# Substitutions in a minibinder against a folate pathway enzyme

The target was 2-amino-4-hydroxy-6-hydroxymethyldihydropteridine pyrophosphokinase, an enzyme of folate biosynthesis, from an Omnitrophica bacterium.

Target sequence, possibly one domain of the protein: MAIVYIGIGSNVGDREAHIERALAELTESGITIRKQASVIETDPVGGPPQGRYLNSVCEAETELSPRALLAVLKNIEQAVGRSETVRNGPREIDLDILLYDEVVLESSDLIIPHPRMLDREFVMRPLREIAPQVAERITGASD

Starting sequence of the 73-residue minibinder: QAAKARMYALFALLNLRRQGHPLDSPEAREAKRRFLDGLGFGDPRLRERFSREELERIWDRALRRVRRELAAQ

Predicted starting complex, target first:
């Protein structure tokens, strides 16, 4: 049984519905959601198109290996996109493995801890809400 | 910044503990070597921003932190 942190983002269509659907699909896949951060809204930086993001982070329990978890997340991303658009439509949800216990894993298609999480306030702010000790540990913050 | 390097050093040390390896074991020395060589970074540009001496200082701070956490239990 591993404790994992999953980043959740949506910027297309009914973004709240996409997030709710993704959380339901996680549960249907046998992943127990322990905590979910408040959904926040952020602007993309630069560029003329304006696709505002909704972001959250959840803390979950799973017996899936890191690679099996990645496969489940990819399947959910496709299922949510298919539900929102015609069968060949783009994905409307992004699901990222942020942390998987204290595992360090680096491969061509899976890197844990997530390589960009510390640069992303839309990840770190929700993470601090639900797991402040984890966030402090990984940043080294002492304030 | 140094925050990413600190995170990877910390997790490397915590992972050793989870696997049951002492922090002064051959496994710990190999983990330190990999870190100093820039291996195990999720962002390879970090090895371009830090000298080996800077990475060693980061590792040593993370090691002291993990040892303090053990002593506080």
């Amino acid at each position: 049984m591993a404790i994992v942190y999953i980043g959740i983002g949506s910027n297309v269509g009914d973004r709240e519905a996409h997030i709710e659907r993704a959380l339901a699909e996680l549960t249907e896949s046998g992943i127990t959601i322990r905590k979910q951060a408040s959904v926040i809204e952020t602007d993309p930086v630069g560029g003329p198109p304006q696709g505002r993001y909704l972001n959250s982070v959840c803390e979950a329990e799973t017996e899936l290996s890191p690679r099996a978890l990645l496969a489940v997340l990819k399947n959910i991303e496709q299922a949510v996109g298919r539900s929102e658009t015609v069968r060949n439509g783009p994905r409307e949800i992004d699901l990222d493995i942020l942390l998987y216990d204290e595992v360090v894993l680096e491969s061509s298609d899976l890197i844990i801890p997530h390589p960009r999480m510390l640069d992303r306030e839309f990840v770190m702010r929700p993470l601090r809400e639900i797991a402040p000790q984890v966030a402090e540990r990984i940043t080294g913050a002492s304030d | 910044q140094a925050a990413k390097a600190r995170m990877y050093a910390l997790f490397a040390l915590l992972n050793l503990r989870r696997q049951g390896h002492p922090l002064d074991s051959p496994e710990a020395r190999e983990a330190k070597r990999r870190f100093l060589d820039g291996l195990g970074f999720g962002d390879p540009r970090l090895r371009e921003r830090f000298s080996r001496e800077e990475l060693e200082r980061i590792w040593d701070r993370a090691l002291r932190r993990v040892r303090r956490e053990l002593a506080a239990q």

The site on the target comprised strand and loop residues from Leu99 to Pro115, the helical Met117 and Leu118, and a helix and tail running from Glu136 to Asp143. It mixed hydrophobic side chains with charged ones, most of them acidic. All structures and binding outcomes were computed, and none was measured experimentally.

Each variant was built from, and compared with, the best design at that point, called the current lead. Initially this was the starting design, which could not be placed reliably on the target.

## Lysine 4 to arginine

Lys4, in the binder's first helix, had no assignable contacts when it was exchanged for arginine. The variant ranked about level with the starting design and was not kept. Its position on the target remained uncertain, so swapping one positive side chain for another had apparently supplied no anchor.

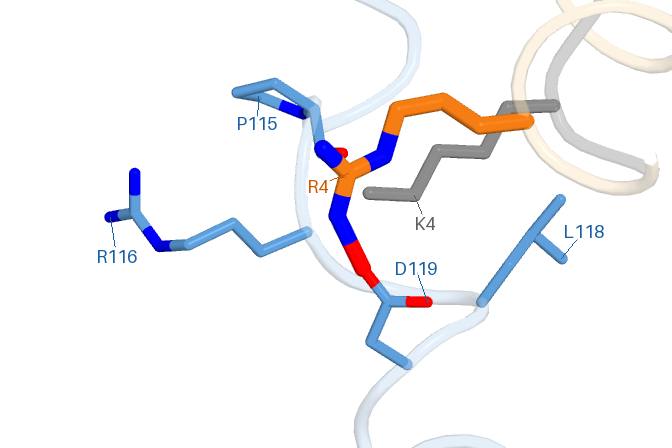
Binder lysine 4 to arginine, with the old side chain in gray, the new one in orange, and target Pro115, Arg116, Leu118 and Asp119 in blue. Only one of the repeated predictions is pictured each time, with dashes for its possible hydrogen bonds; only those that persist from model to model count as bonds in the text.

## Phenylalanine 11 to tyrosine

Tyrosine added a hydroxyl to binder Phe11, another first-helix residue without defined partners. The predicted gain was large, and this variant became the current lead. The binder now had a defined placement, with Tyr11 packed against target Leu99, Glu102, Pro113 and Ile138. A ring with a polar tip plausibly suited this hydrophobic patch and its acidic edge, although no hydrogen bond from the hydroxyl was identified.

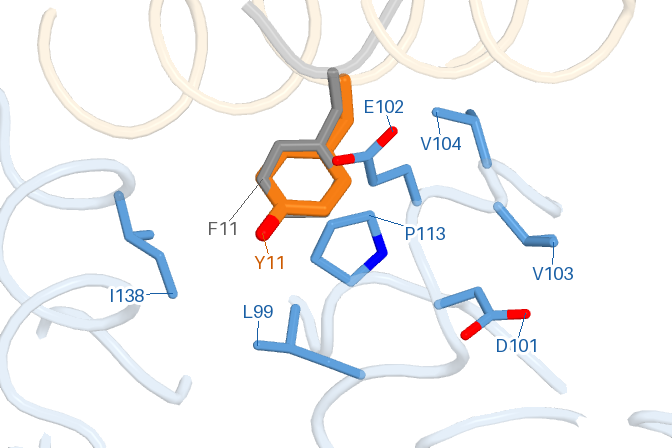
Binder phenylalanine 11 to tyrosine, with target residues including Leu99, Glu102, Pro113 and Ile138.

## Asparagine 15 to phenylalanine

One helical turn along, binder Asn15 only grazed target Glu102, Val103 and Val104. With phenylalanine there, the design ranked far worse than the current lead. Phe15 lay against Val103, while binder Arg18 gained packing with target Asp101 and a salt bridge to Glu102. These added contacts did not explain the loss.

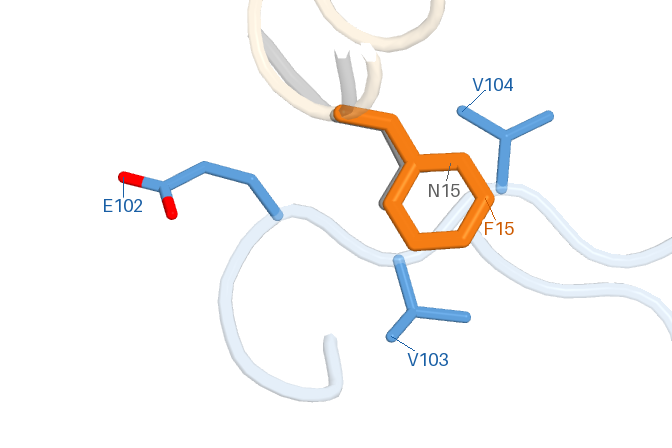
Binder asparagine 15 to phenylalanine, beside target Glu102, Val103 and Val104.

## Leucine 10 to arginine

Leu10, in the binder's first helix, rested against target Arg137. Replacing it with arginine was computed to be highly unfavorable. The binder no longer docked convincingly, perhaps because a nonpolar contact had given way to repulsion between two positive charges.

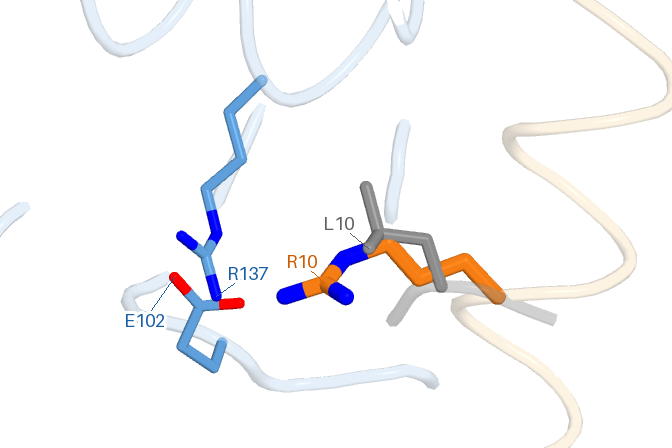
Binder leucine 10 to arginine, with target Glu102 and Arg137.

## Leucine 14 to phenylalanine

Phenylalanine was next placed at binder Leu14, which packed from the first helix against target Glu102 and Arg137. A large predicted loss followed. Phe14 retained both partners, but neighboring binder Leu10 lost its contact with Arg137. The bulkier ring may have disturbed the way the two leucines shared that side chain.

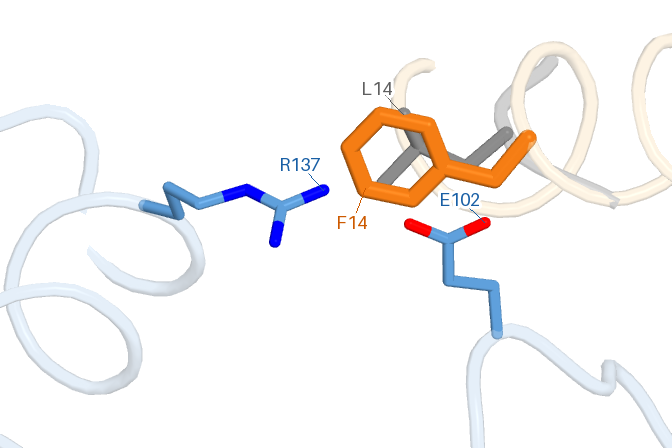
Binder leucine 14 to phenylalanine, alongside target Glu102 and Arg137.

## Leucine 10 to tyrosine

Binder Leu10, the packing partner of target Arg137, was changed to tyrosine. This variant ranked worse. Tyr10 still met Arg137, but binder Arg6 lost its hydrogen bond to the Arg137 backbone and its salt bridge to target Asp143. The salt bridge between binder Arg65 and target Glu136 also disappeared, suggesting that accommodating the ring displaced the surrounding polar contacts.

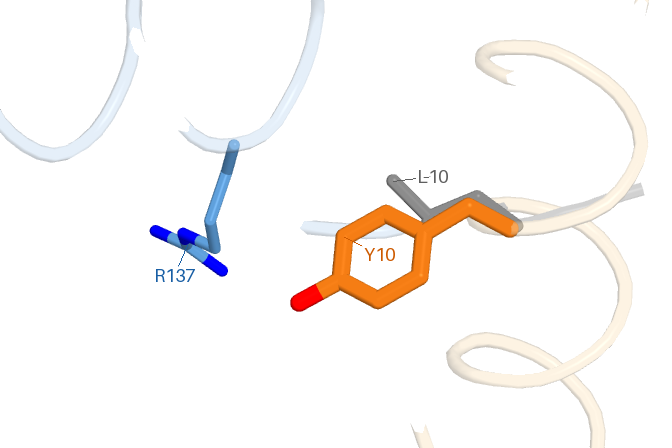
Binder leucine 10 to tyrosine, next to target Arg137.

## Arginine 18 to isoleucine and phenylalanine 41 to lysine

Isoleucine replaced binder Arg18, a first-helix residue that brushed target Asp101, Glu102 and Val103. In the same variant, lysine replaced binder Phe41, a loop residue whose backbone hydrogen-bonded to target Glu106. Together the substitutions were expected to reduce affinity sharply. No dependable complex emerged, and the loss could not be assigned to either change alone.

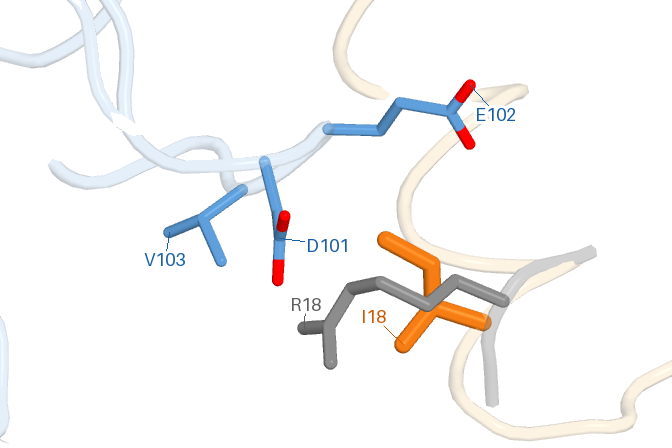
Binder arginine 18 to isoleucine, with the variant superimposed on the earlier design's pose and target Asp101, Glu102 and Val103 shown.

## Arginine 6 to asparagine

Early in the first helix, binder Arg6 hydrogen-bonded to the backbone of target Arg137, contacted Gly140 and formed a salt bridge with Asp143. Shortening it to asparagine brought a predicted loss. Asn6 bonded to the backbones of target Arg137 and Ile138, and both it and binder Ala3 touched target Thr139. However, the old links to Gly140 and Asp143 were gone, as were the hydrogen bond and packing between binder Tyr8 and target Pro113. The new contacts apparently did not compensate.

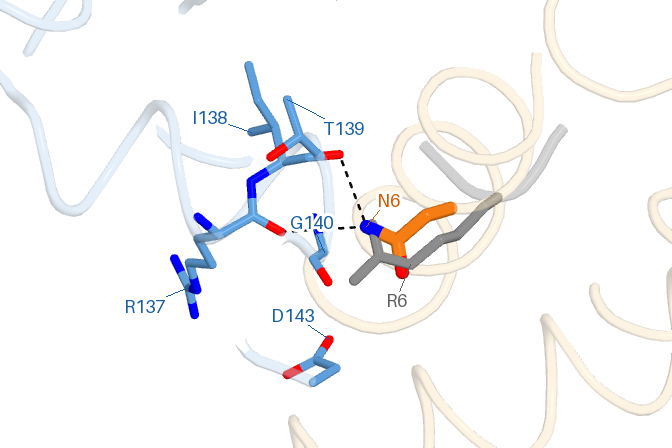
Binder arginine 6 to asparagine, with target Arg137 through Gly140 and Asp143.

## Arginine 18 to tyrosine

Binder Arg18, only lightly engaged with the target loop from Asp101 to Val103, was now changed on its own to tyrosine. The result ranked far below the current lead and had no reliable binding geometry. Removing a positive charge near acidic residues may have contributed, as may a poor fit of the rigid ring.

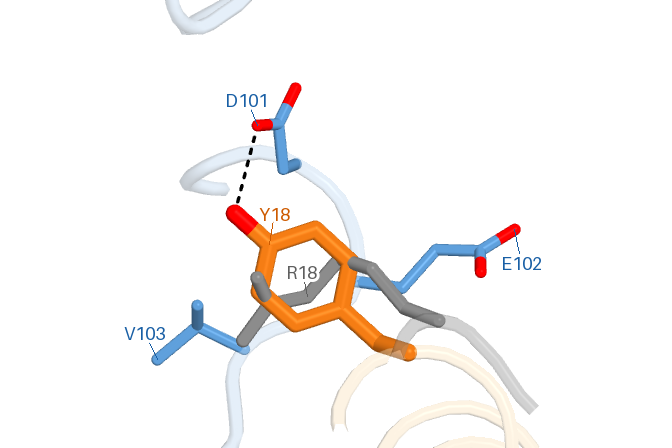
Binder arginine 18 to tyrosine, near target Asp101, Glu102 and Val103.

## Glutamate 69 to tyrosine

From the binder's third helix, Glu69 formed a salt bridge with target Arg137. Tyrosine at this position was computed to be strongly unfavorable. The binder's placement became uncertain, consistent with a need for the charge pair, which a neutral ring could not supply.

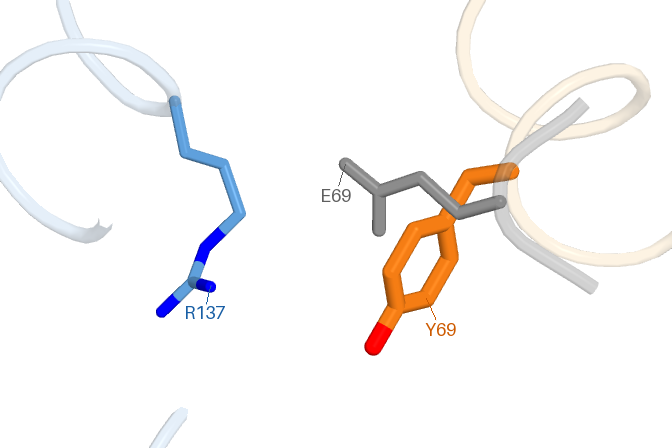
Binder glutamate 69 to tyrosine, with target Arg137.

## Leucine 14 to glutamate

Glutamate introduced a negative charge where binder Leu14 had lain against target Glu102 and Arg137. Affinity was expected to fall substantially, and no clear binding mode remained. Any attraction to Arg137 was probably outweighed by repulsion from Glu102 and the loss of nonpolar packing.

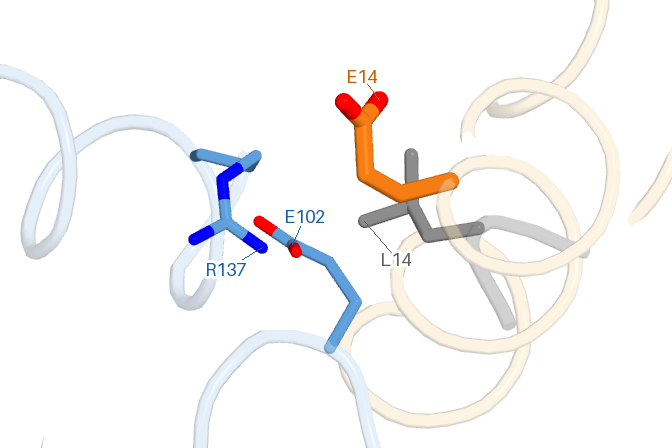
Binder leucine 14 to glutamate, beside target Glu102 and Arg137.

## Arginine 6 to valine

Binder Arg6, which reached target Arg137, Gly140 and Asp143, was replaced with valine. The predicted loss was large, leaving the complex poorly defined. Valine was probably too short to span these residues, and its side chain could not hydrogen-bond to the Arg137 backbone as both arginine and asparagine had.

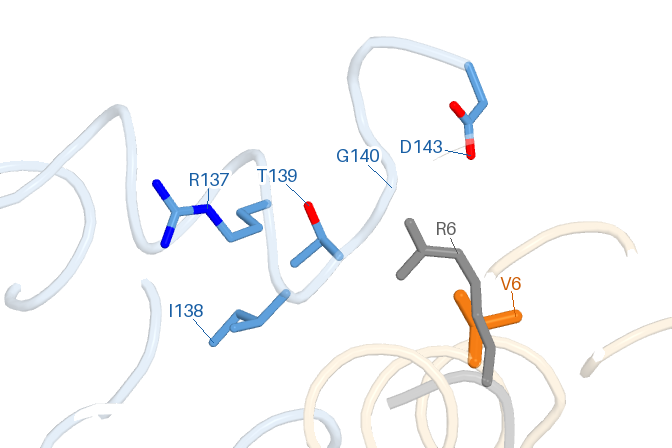
Binder arginine 6 to valine, alongside target Arg137 through Gly140 and Asp143.

## Glutamate 69 to methionine

Methionine, flexible but uncharged, replaced binder Glu69, the salt-bridge partner of target Arg137. The variant ranked far worse and could not be positioned with confidence. Since two differently shaped neutral residues had given the same result, the missing negative charge was the likeliest cause.

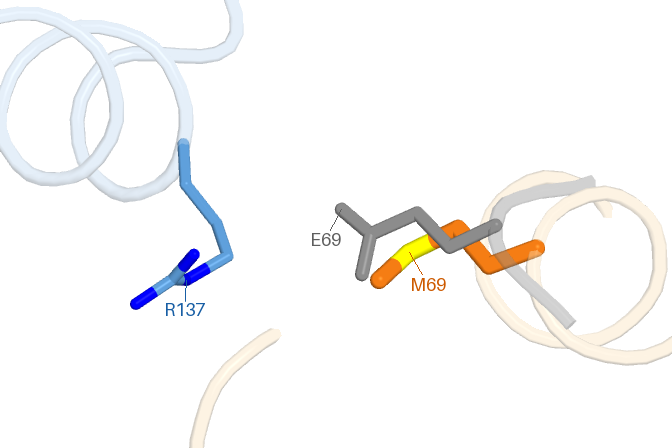
Binder glutamate 69 to methionine, next to target Arg137.

## Arginine 6 to tryptophan

Tryptophan was substituted for binder Arg6, which bonded to the backbone of target Arg137, touched Gly140 and paired with Asp143. The change was computed to be favorable and joined Tyr11 in the current lead. Trp6 preserved the hydrogen bond and packed across target Thr139, Gly140 and Asp143, although the salt bridge was lost, along with the packing of binder Tyr8 against target Pro113. The indole probably succeeded by combining a hydrogen-bond donor, which valine lacked, with a broad surface, which asparagine lacked.

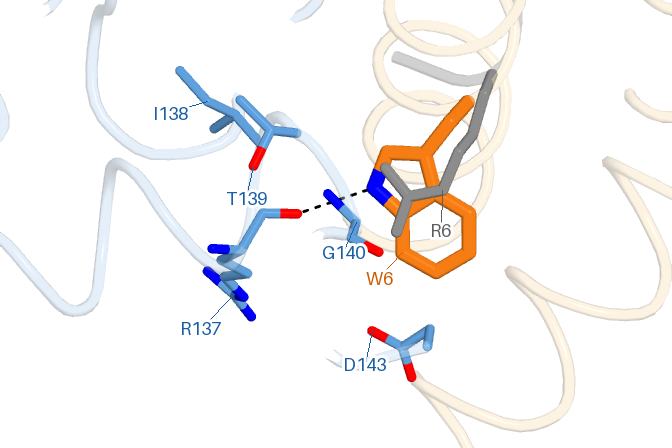
Binder arginine 6 to tryptophan, with target Arg137 through Gly140 and Asp143.

## Tyrosine 8 to valine and asparagine 15 to phenylalanine

In the current lead's first helix, Tyr8 made only marginal contact with target Pro115, while Asn15 rested on target Val104. They were changed together, to valine and phenylalanine respectively. The pair was expected to enhance affinity, and both substitutions were carried forward.

Val8 had no persistent target partner, Phe15 covered target Val103 and Val104, and binder Arg18 gained a salt bridge to target Asp101. Hydrophobic packing on the two valines may have helped, but Phe15 had earlier caused a large predicted loss without Trp6 and Val8. Its effect might have depended on those residues, or Val8 might have supplied the gain.

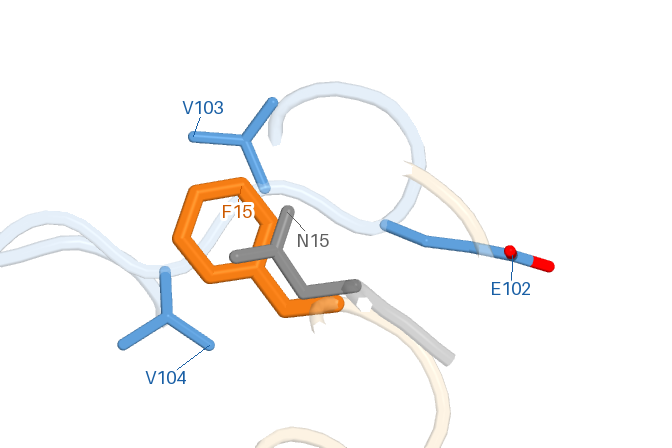
Binder asparagine 15 to phenylalanine, with target Glu102, Val103 and Val104.

## Leucine 14 to arginine

Binder Leu14, still in contact with target Glu102 and Arg137, was exchanged for arginine. This produced a large predicted loss and no trustworthy placement. With both charges now disfavored, the likely explanation was that either one repelled one of the two target residues, whereas leucine could pack against both.

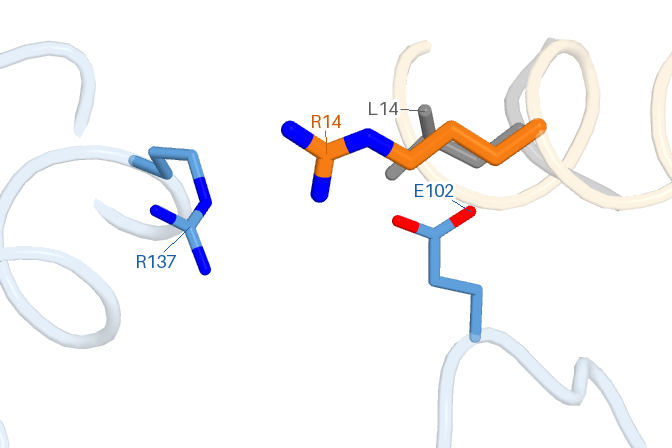
Binder leucine 14 to arginine, near target Glu102 and Arg137.

## Arginine 18 to asparagine

Binder Arg18 now formed a salt bridge with target Asp101 and lay against Val103. Substituting asparagine left the ranking essentially unchanged, and the current lead was retained. Asn18 hydrogen-bonded to target Glu102, and binder Met7 gained contact with target Met117. These interactions may have offset those lost, indicating that a positive charge was dispensable here, at least in this background.

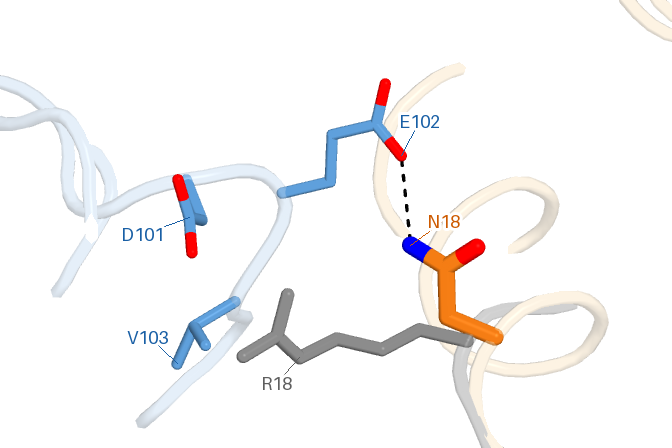
Binder arginine 18 to asparagine, beside target Asp101, Glu102 and Val103.

## The resulting design and its interface

The best design carried arginine 6 to tryptophan, tyrosine 8 to valine, phenylalanine 11 to tyrosine and asparagine 15 to phenylalanine. It ranked far better than the start, and its interface was predicted with confidence.

Final sequence: QAAKAWMVALYALLFLRRQGHPLDSPEAREAKRRFLDGLGFGDPRLRERFSREELERIWDRALRRVRRELAAQ

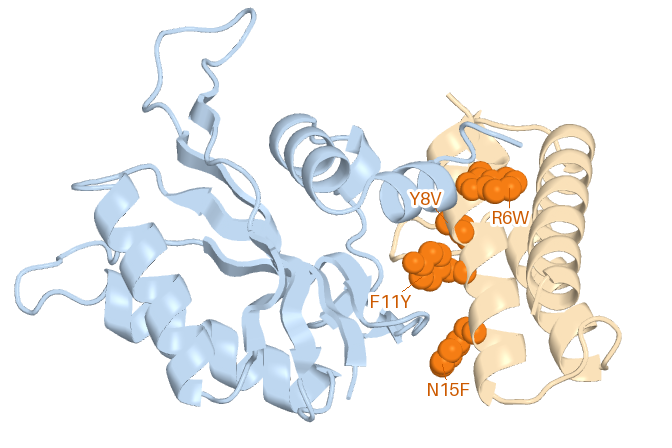
The whole final complex, with the target in pale blue, the binder in pale orange and the side chains that differ from the start as orange spheres.

The predictions favored an interface built around the binder's first helix. Tyrosine at position 11 gave the largest gain and finally packed against target Leu99, Glu102, Val104, Pro113 and Ile138. Position 6 favored a large side chain able to donate a hydrogen bond to the target's Arg137 backbone, while positions 10 and 14 favored leucine against that same arginine. Phenylalanine at position 15 was supported only together with Trp6 and Val8, and position 18 accepted the polar side chains of arginine and asparagine.

On the binder's third helix, the predictions favored glutamate at position 69, paired with target Arg137. Binder Arg61, Arg65 and Arg68 engaged target Asp143, with Arg65 also reaching Glu136. Binder Met7 and Phe41 added hydrophobic packing around target Pro113, although neither they nor those arginines were varied individually.

The changes to avoid, according to the predictions, were charged or aromatic replacements for the binder's leucines at 10 and 14, short side chains at 6, tyrosine at 18 and removal of the negative charge at 69.